Mutating an antibody Fv against a bacterial YdhG-like protein

An arginine on a helix of the target, a bacterial YdhG-like domain-containing protein, lay where the antibody's heavy chain (HC) and light chain (LC) converged, meeting aromatic, polar and acidic side chains at once. All structures and binding outcomes described here were computed, and none was measured experimentally.

Target sequence: MADAKTKPTAASVDEYLASRATAQQLVDCHAIMAICARVTGHPPVMWGPSIVGFGSYSYRYDSGHSGTSCLTGLAVRGKELVVYLMVEDPAQMELLTRLGKHRRTAACLYLKRLADVDTAVLEQLIAASVADLQRRYPGATPA

Starting Fv: VH: EVKLLESGGGLVKPGGSLKLSCTASGIIFSKYTMSWVRQIPEKRLEWVASISHKSVAEYPDSVAGRFTISRDNVRNILYLQMSSLRSEDTALYYCARGIFLDYWGQGTLVTVSS VL: DIVMTQAAFSNPVTLGTSASISCRSTKSVEDLIGFYQVYWYLQKPGQSPQLLIYQGTDRASGVPNRFSSSGSGTDFTLRISRVEAEDVGVYYCAQNVNMPWTFGGGTKLEIK

Numbering ran sequentially along each chain, and residues without an HC or LC label belong to the target. The arginine, Arg20, shared its helix with Glu15 and Tyr16, while LC CDR1 lay across strand residues including Ser50, Ile51 and Arg77. Each mutant was built on and compared with the template, the best design at that point.

The first mutant changed LC tyrosine 54, a framework residue resting against Arg20, to arginine. Predicted affinity fell. No reliable pose emerged, but placing a positive charge beside another was plausibly unfavorable.

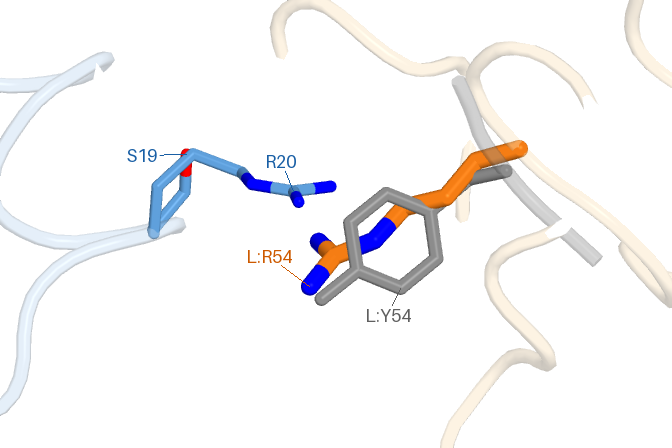
LC tyrosine 54 to arginine near Ser19 and Arg20, with the old side chain gray, the new one orange and target residues blue. These views use one predicted model apiece and draw its polar contacts as dashes; the text counts only contacts that most of the models share.

HC isoleucine 99, in CDR3, touched Tyr16 and made a backbone hydrogen bond to Glu15. On its mutation to tyrosine, predicted binding was far weaker. The complex could not be modelled with confidence, so a poor fit for the hydroxyl-bearing ring remained a conjecture.

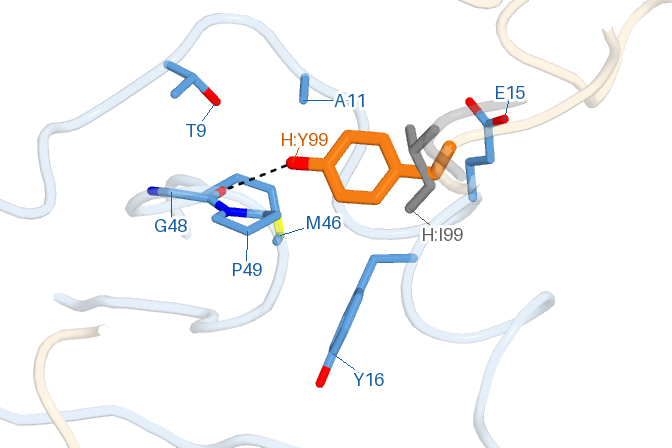
HC isoleucine 99 to tyrosine, with Glu15, Tyr16 and Pro49.

Mutation of LC glutamine 37 to asparagine shortened a side chain that lay against Pro49 and hydrogen-bonded to Ser50. Predicted affinity rose, and this mutant became the template. The asparagine kept only the Pro49 contact, while LC Gln55 gained a hydrogen bond to that proline's backbone. The shorter amide may have let its neighbors settle, although HC Val56 left Ala10 and HC Ile99 lost its bond to Glu15.

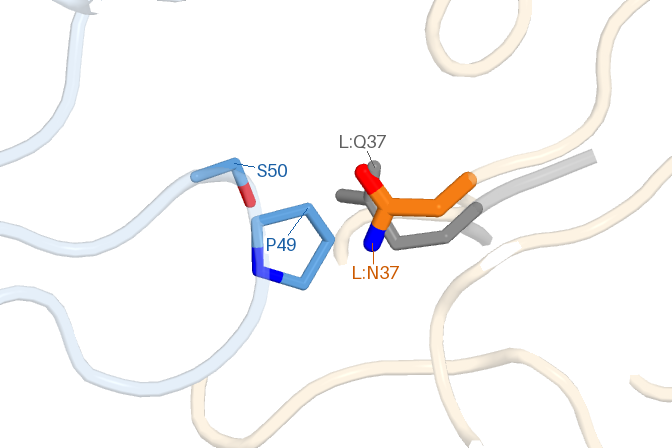
LC glutamine 37 to asparagine beside Pro49 and Ser50.

LC aspartate 58, the CDR2 salt-bridge partner of Arg20, was changed to glutamate. The modelled interaction got weaker. Glutamate preserved the bridge and added a hydrogen bond to the Gly78 backbone, so the contacts did not explain the loss.

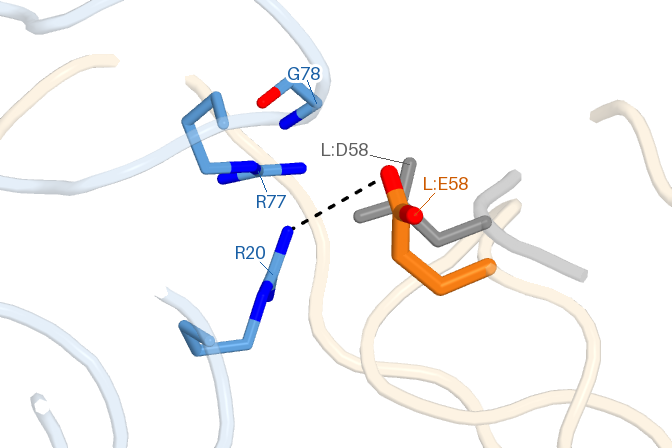
LC aspartate 58 to glutamate, with Arg20, Arg77 and Gly78.

A double mutant combined HC lysine 31 to tyrosine with LC phenylalanine 35 to valine. The lysine had grazed Glu15, and the phenylalanine had leaned on Arg77. Predicted affinity decreased sharply. Yet the tyrosine engaged Asp14, Glu15 and Ala18, and the valine still reached Arg77, leaving no evident cause in either mutation.

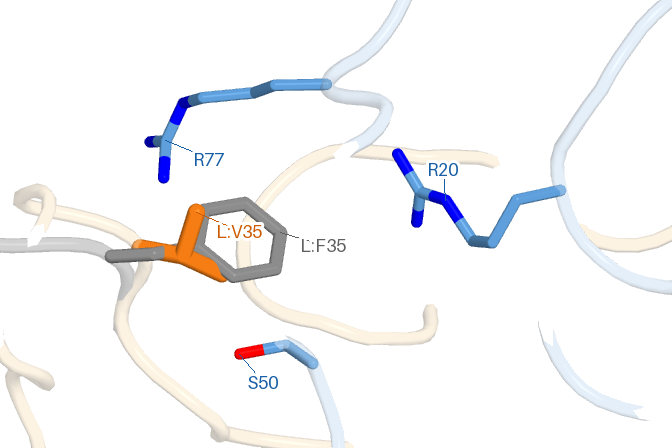
LC phenylalanine 35 to valine, with Arg20, Ser50 and Arg77.

LC aspartate 31, which hydrogen-bonded to Ser50 and sat against Ile51, was mutated to glycine. Predicted binding was much weaker. The pose was uncertain, but losing the side chain probably removed an anchor for LC CDR1.

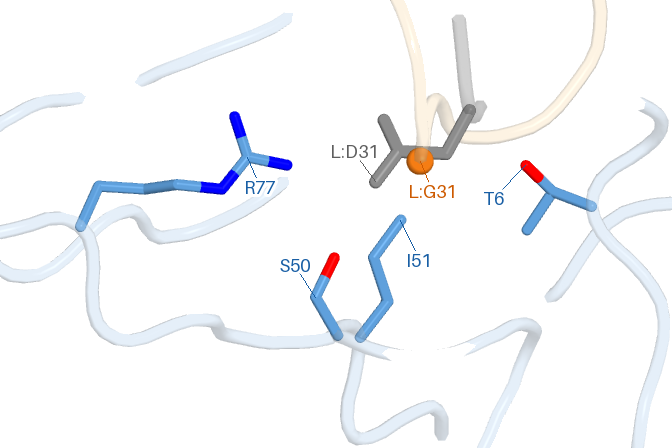
LC aspartate 31 to glycine near Ser50, Ile51 and Arg77.

LC aspartate 31 to serine put a small hydroxyl at the same contact with Ser50 and Ile51. Predicted affinity again fell steeply, with no dependable pose. Hydrogen-bonding ability alone seemed insufficient without the carboxylate's reach or charge.

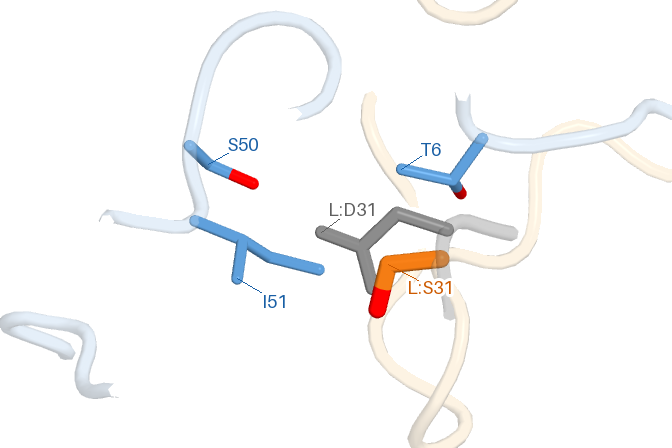
LC aspartate 31 to serine near Thr6, Ser50 and Ile51.

In LC CDR3, proline 100 had no persistent contact with the target and was mutated to leucine. The modelled interaction got stronger, and the mutation was carried forward. Leucine likewise stayed clear of the target, but LC Met99 gained contact with Thr9, LC Leu32 with Trp47, and HC Val56 with Ala10. Releasing proline's backbone constraint may have helped the loops seat themselves.

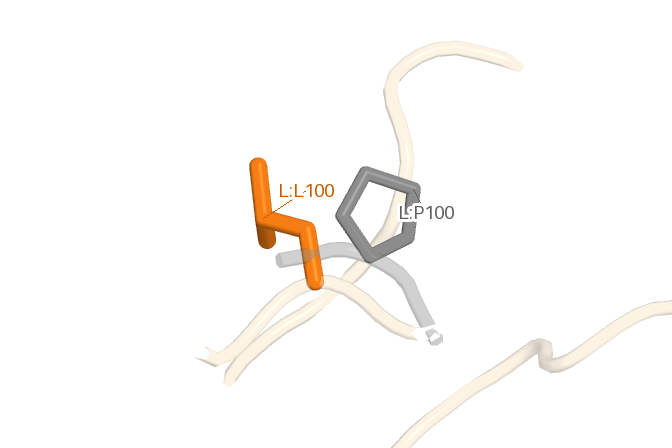
LC proline 100 to leucine, with no target residue near enough to show.

HC isoleucine 99 to histidine was then paired with LC tyrosine 54 to alanine. The isoleucine had contacted Glu15 and Tyr16, and the tyrosine Arg20. A large decrease in predicted affinity followed. Histidine retained those partners and added Ala11, whereas alanine scarcely reached Arg20. Uncovering the arginine was a plausible cause, though the more polar histidine could also have contributed.

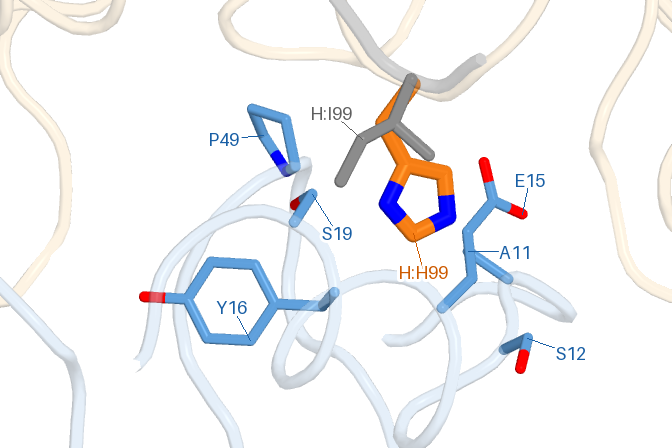
HC isoleucine 99 to histidine, with Ala11, Glu15 and Tyr16.

LC phenylalanine 35, by now lying against Arg77, Val82 and Tyr110, was mutated to tyrosine. Predicted affinity was essentially unchanged, and the template stood. The ring kept Arg77 and Tyr110 but lost Val82, and its hydroxyl apparently offered no net benefit.

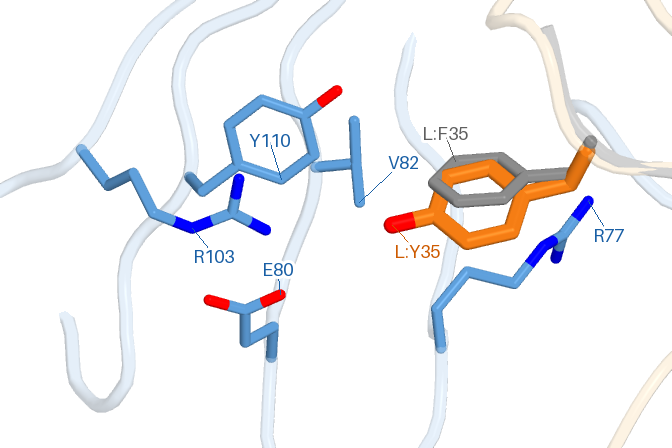
LC phenylalanine 35 to tyrosine among Arg77, Val82 and Tyr110.

LC phenylalanine 35 to aspartate removed the same ring, alongside LC methionine 99 to glutamine at a contact with Thr9, Gly48 and Pro49. Predicted binding held about level, and neither mutation was kept. Glutamine still touched Thr9 and Gly48, while aspartate formed a salt bridge with Arg77 that may have offset the lost packing.

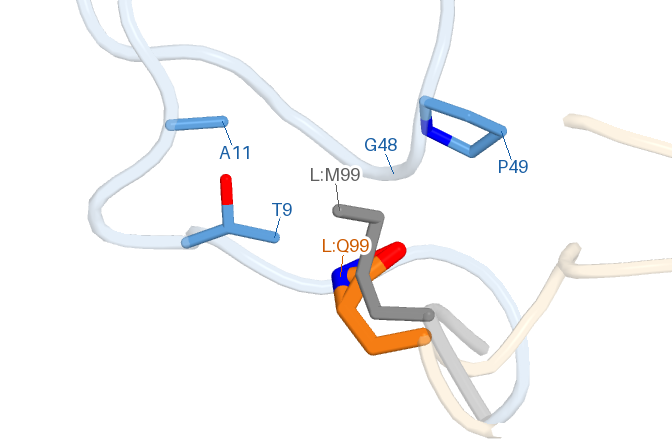
LC methionine 99 to glutamine beside Thr9, Gly48 and Pro49.

Another mutant joined HC serine 52 to glycine with HC isoleucine 99 to phenylalanine. The serine had brushed Ala10, and the isoleucine had rested on Glu15 and Tyr16. Predicted affinity hardly moved, so the template was retained. Glycine made no lasting contact, while phenylalanine covered Ala11, Glu15 and Tyr16. This suggested that tyrosine's hydroxyl had been the earlier difficulty, although the backgrounds differed.

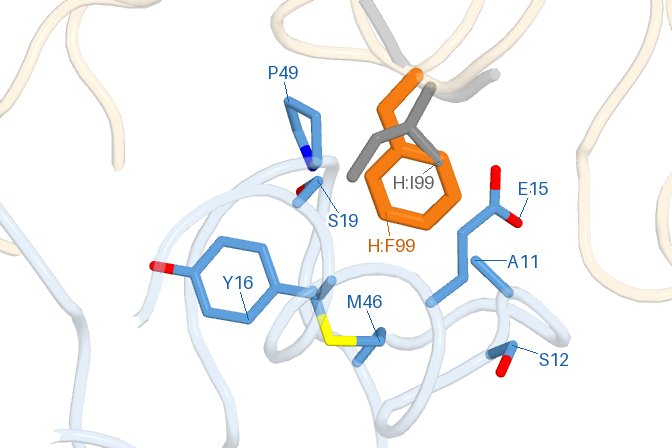
HC isoleucine 99 to phenylalanine, with Ala11, Glu15 and Tyr16.

HC lysine 31 to arginine accompanied LC aspartate 31 to tyrosine. The lysine had skimmed Glu15, while the aspartate had engaged Ser50, Ile51 and, in this template, Arg77 through a salt bridge. The modelled interaction got far weaker. The new arginine remained peripheral, and tyrosine lay on Ser50 and Ile51 without the hydrogen bond or bridge. Given the earlier single mutants, loss of the aspartate was the likelier cause.

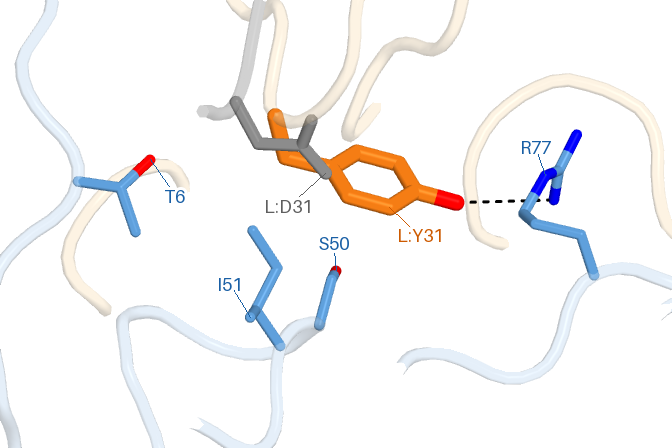
LC aspartate 31 to tyrosine near Ser50, Ile51 and Arg77.

HC phenylalanine 100, which covered Ser19 and Arg20, was changed to threonine. Predicted affinity decreased. Threonine only grazed Arg20, presumably being too small to replace the ring's broad face against the helix.

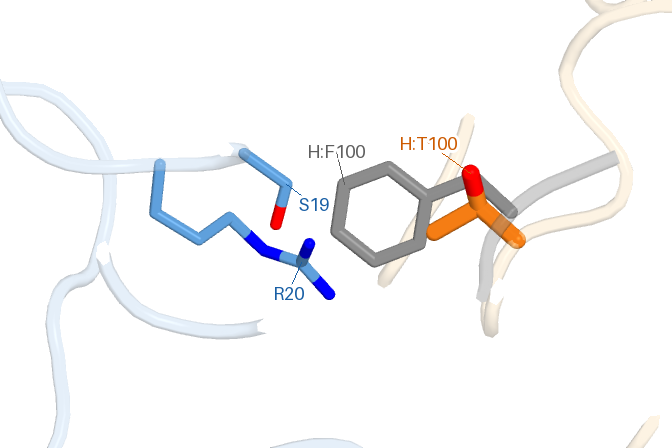
HC phenylalanine 100 to threonine beside Ser19 and Arg20.

LC aspartate 58, still paired with Arg20, was mutated to proline. Predicted binding was weaker. Proline made no stable contact, and together with the glutamate result this implied that both charge and length mattered.

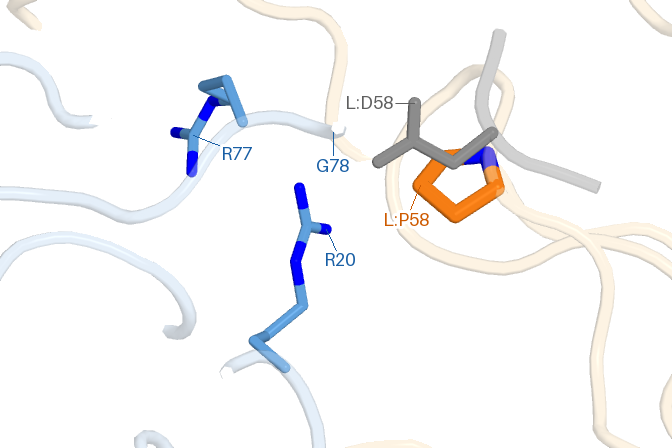
LC aspartate 58 to proline, with Arg20, Arg77 and Gly78.

HC tyrosine 32 to phenylalanine came with HC aspartate 102 to asparagine. The tyrosine had made marginal contact with Glu15, and the aspartate had no consistent target partner. Predicted affinity increased, and both mutations entered the template. Phenylalanine settled against Glu15, asparagine remained out of contact, and LC Leu32 lost Trp47. Closer packing or less negative charge facing Glu15 could have been responsible.

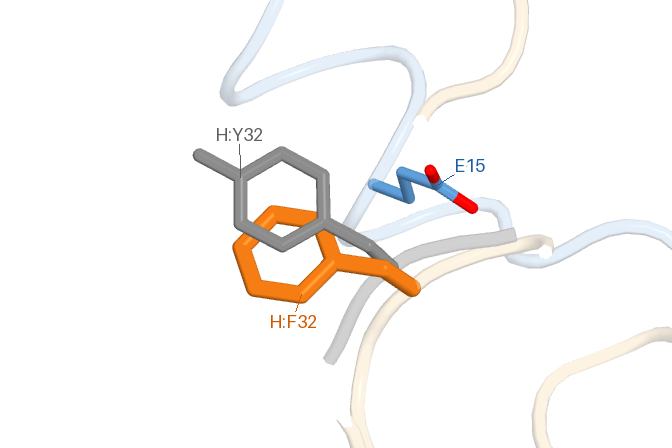
HC tyrosine 32 to phenylalanine beside Glu15.

HC serine 52 to alanine was combined with LC isoleucine 33 to methionine. The serine had touched Ala10, and the isoleucine had sat among Ile51, Val82, Tyr84 and Cys108. Predicted binding was stronger, and both were kept. Alanine lost Ala10, but methionine extended the existing contacts to Leu74 and Ala75. Hydrogen bonds also formed from LC Asn37 to Ser50 and from LC Gln55 to Arg77. Fuller coverage of the hydrophobic patch was a reasonable explanation, though neither mutation was tested alone.

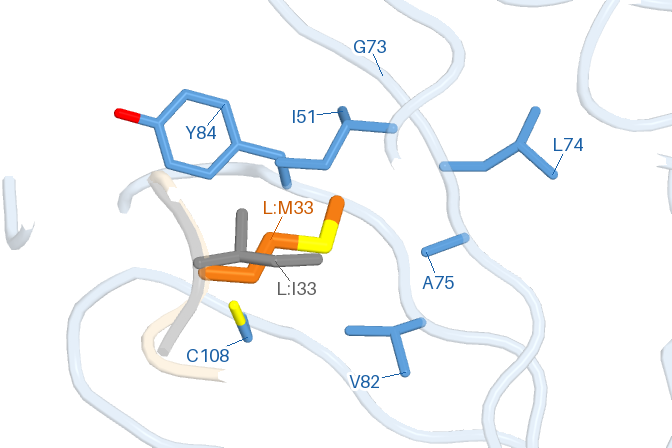
LC isoleucine 33 to methionine among Ile51, Leu74, Ala75, Val82, Tyr84 and Cys108.

This mutant was the best overall, with a confidently modelled interface and far stronger predicted binding than the starting Fv. It carried HC Phe32, HC Ala52, HC Asn102, LC Met33, LC Asn37 and LC Leu100.

Final Fv: VH: EVKLLESGGGLVKPGGSLKLSCTASGIIFSKFTMSWVRQIPEKRLEWVASIAHKSVAEYPDSVAGRFTISRDNVRNILYLQMSSLRSEDTALYYCARGIFLNYWGQGTLVTVSS VL: DIVMTQAAFSNPVTLGTSASISCRSTKSVEDLMGFYNVYWYLQKPGQSPQLLIYQGTDRASGVPNRFSSSGSGTDFTLRISRVEAEDVGVYYCAQNVNMLWTFGGGTKLEIK

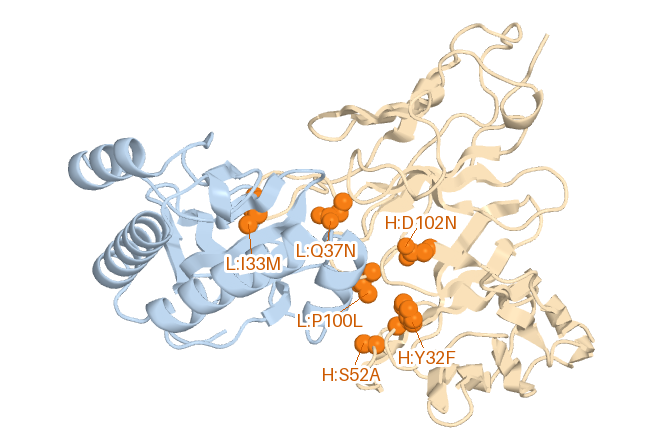
The final complex, with the target pale blue, the binder pale orange and side chains differing from the start as orange spheres.

On the helix, the predictions favored enclosing Arg20 with aromatic rings at HC 100 and LC 54 and a short acid at LC 58. HC Thr33 hydrogen-bonded to Glu15, and HC 99 suited a nonpolar side chain, isoleucine or apparently phenylalanine. Across the strands and adjoining loop, they favored aspartate at LC 31 beside Ser50, a short amide at LC 37 against Pro49, and probably a long, flexible hydrophobic residue at LC 33. Outside direct contact, leucine was preferred to proline at LC 100.

LC 35 was more permissive, accepting tyrosine or, in a double mutant, aspartate opposite Arg77, although valine there belonged to a mutant with much lower predicted affinity. The predictions argued against replacing LC Asp31 or LC Asp58, removing the rings around Arg20, placing a positive charge beside it, or introducing a polar ring at HC 99.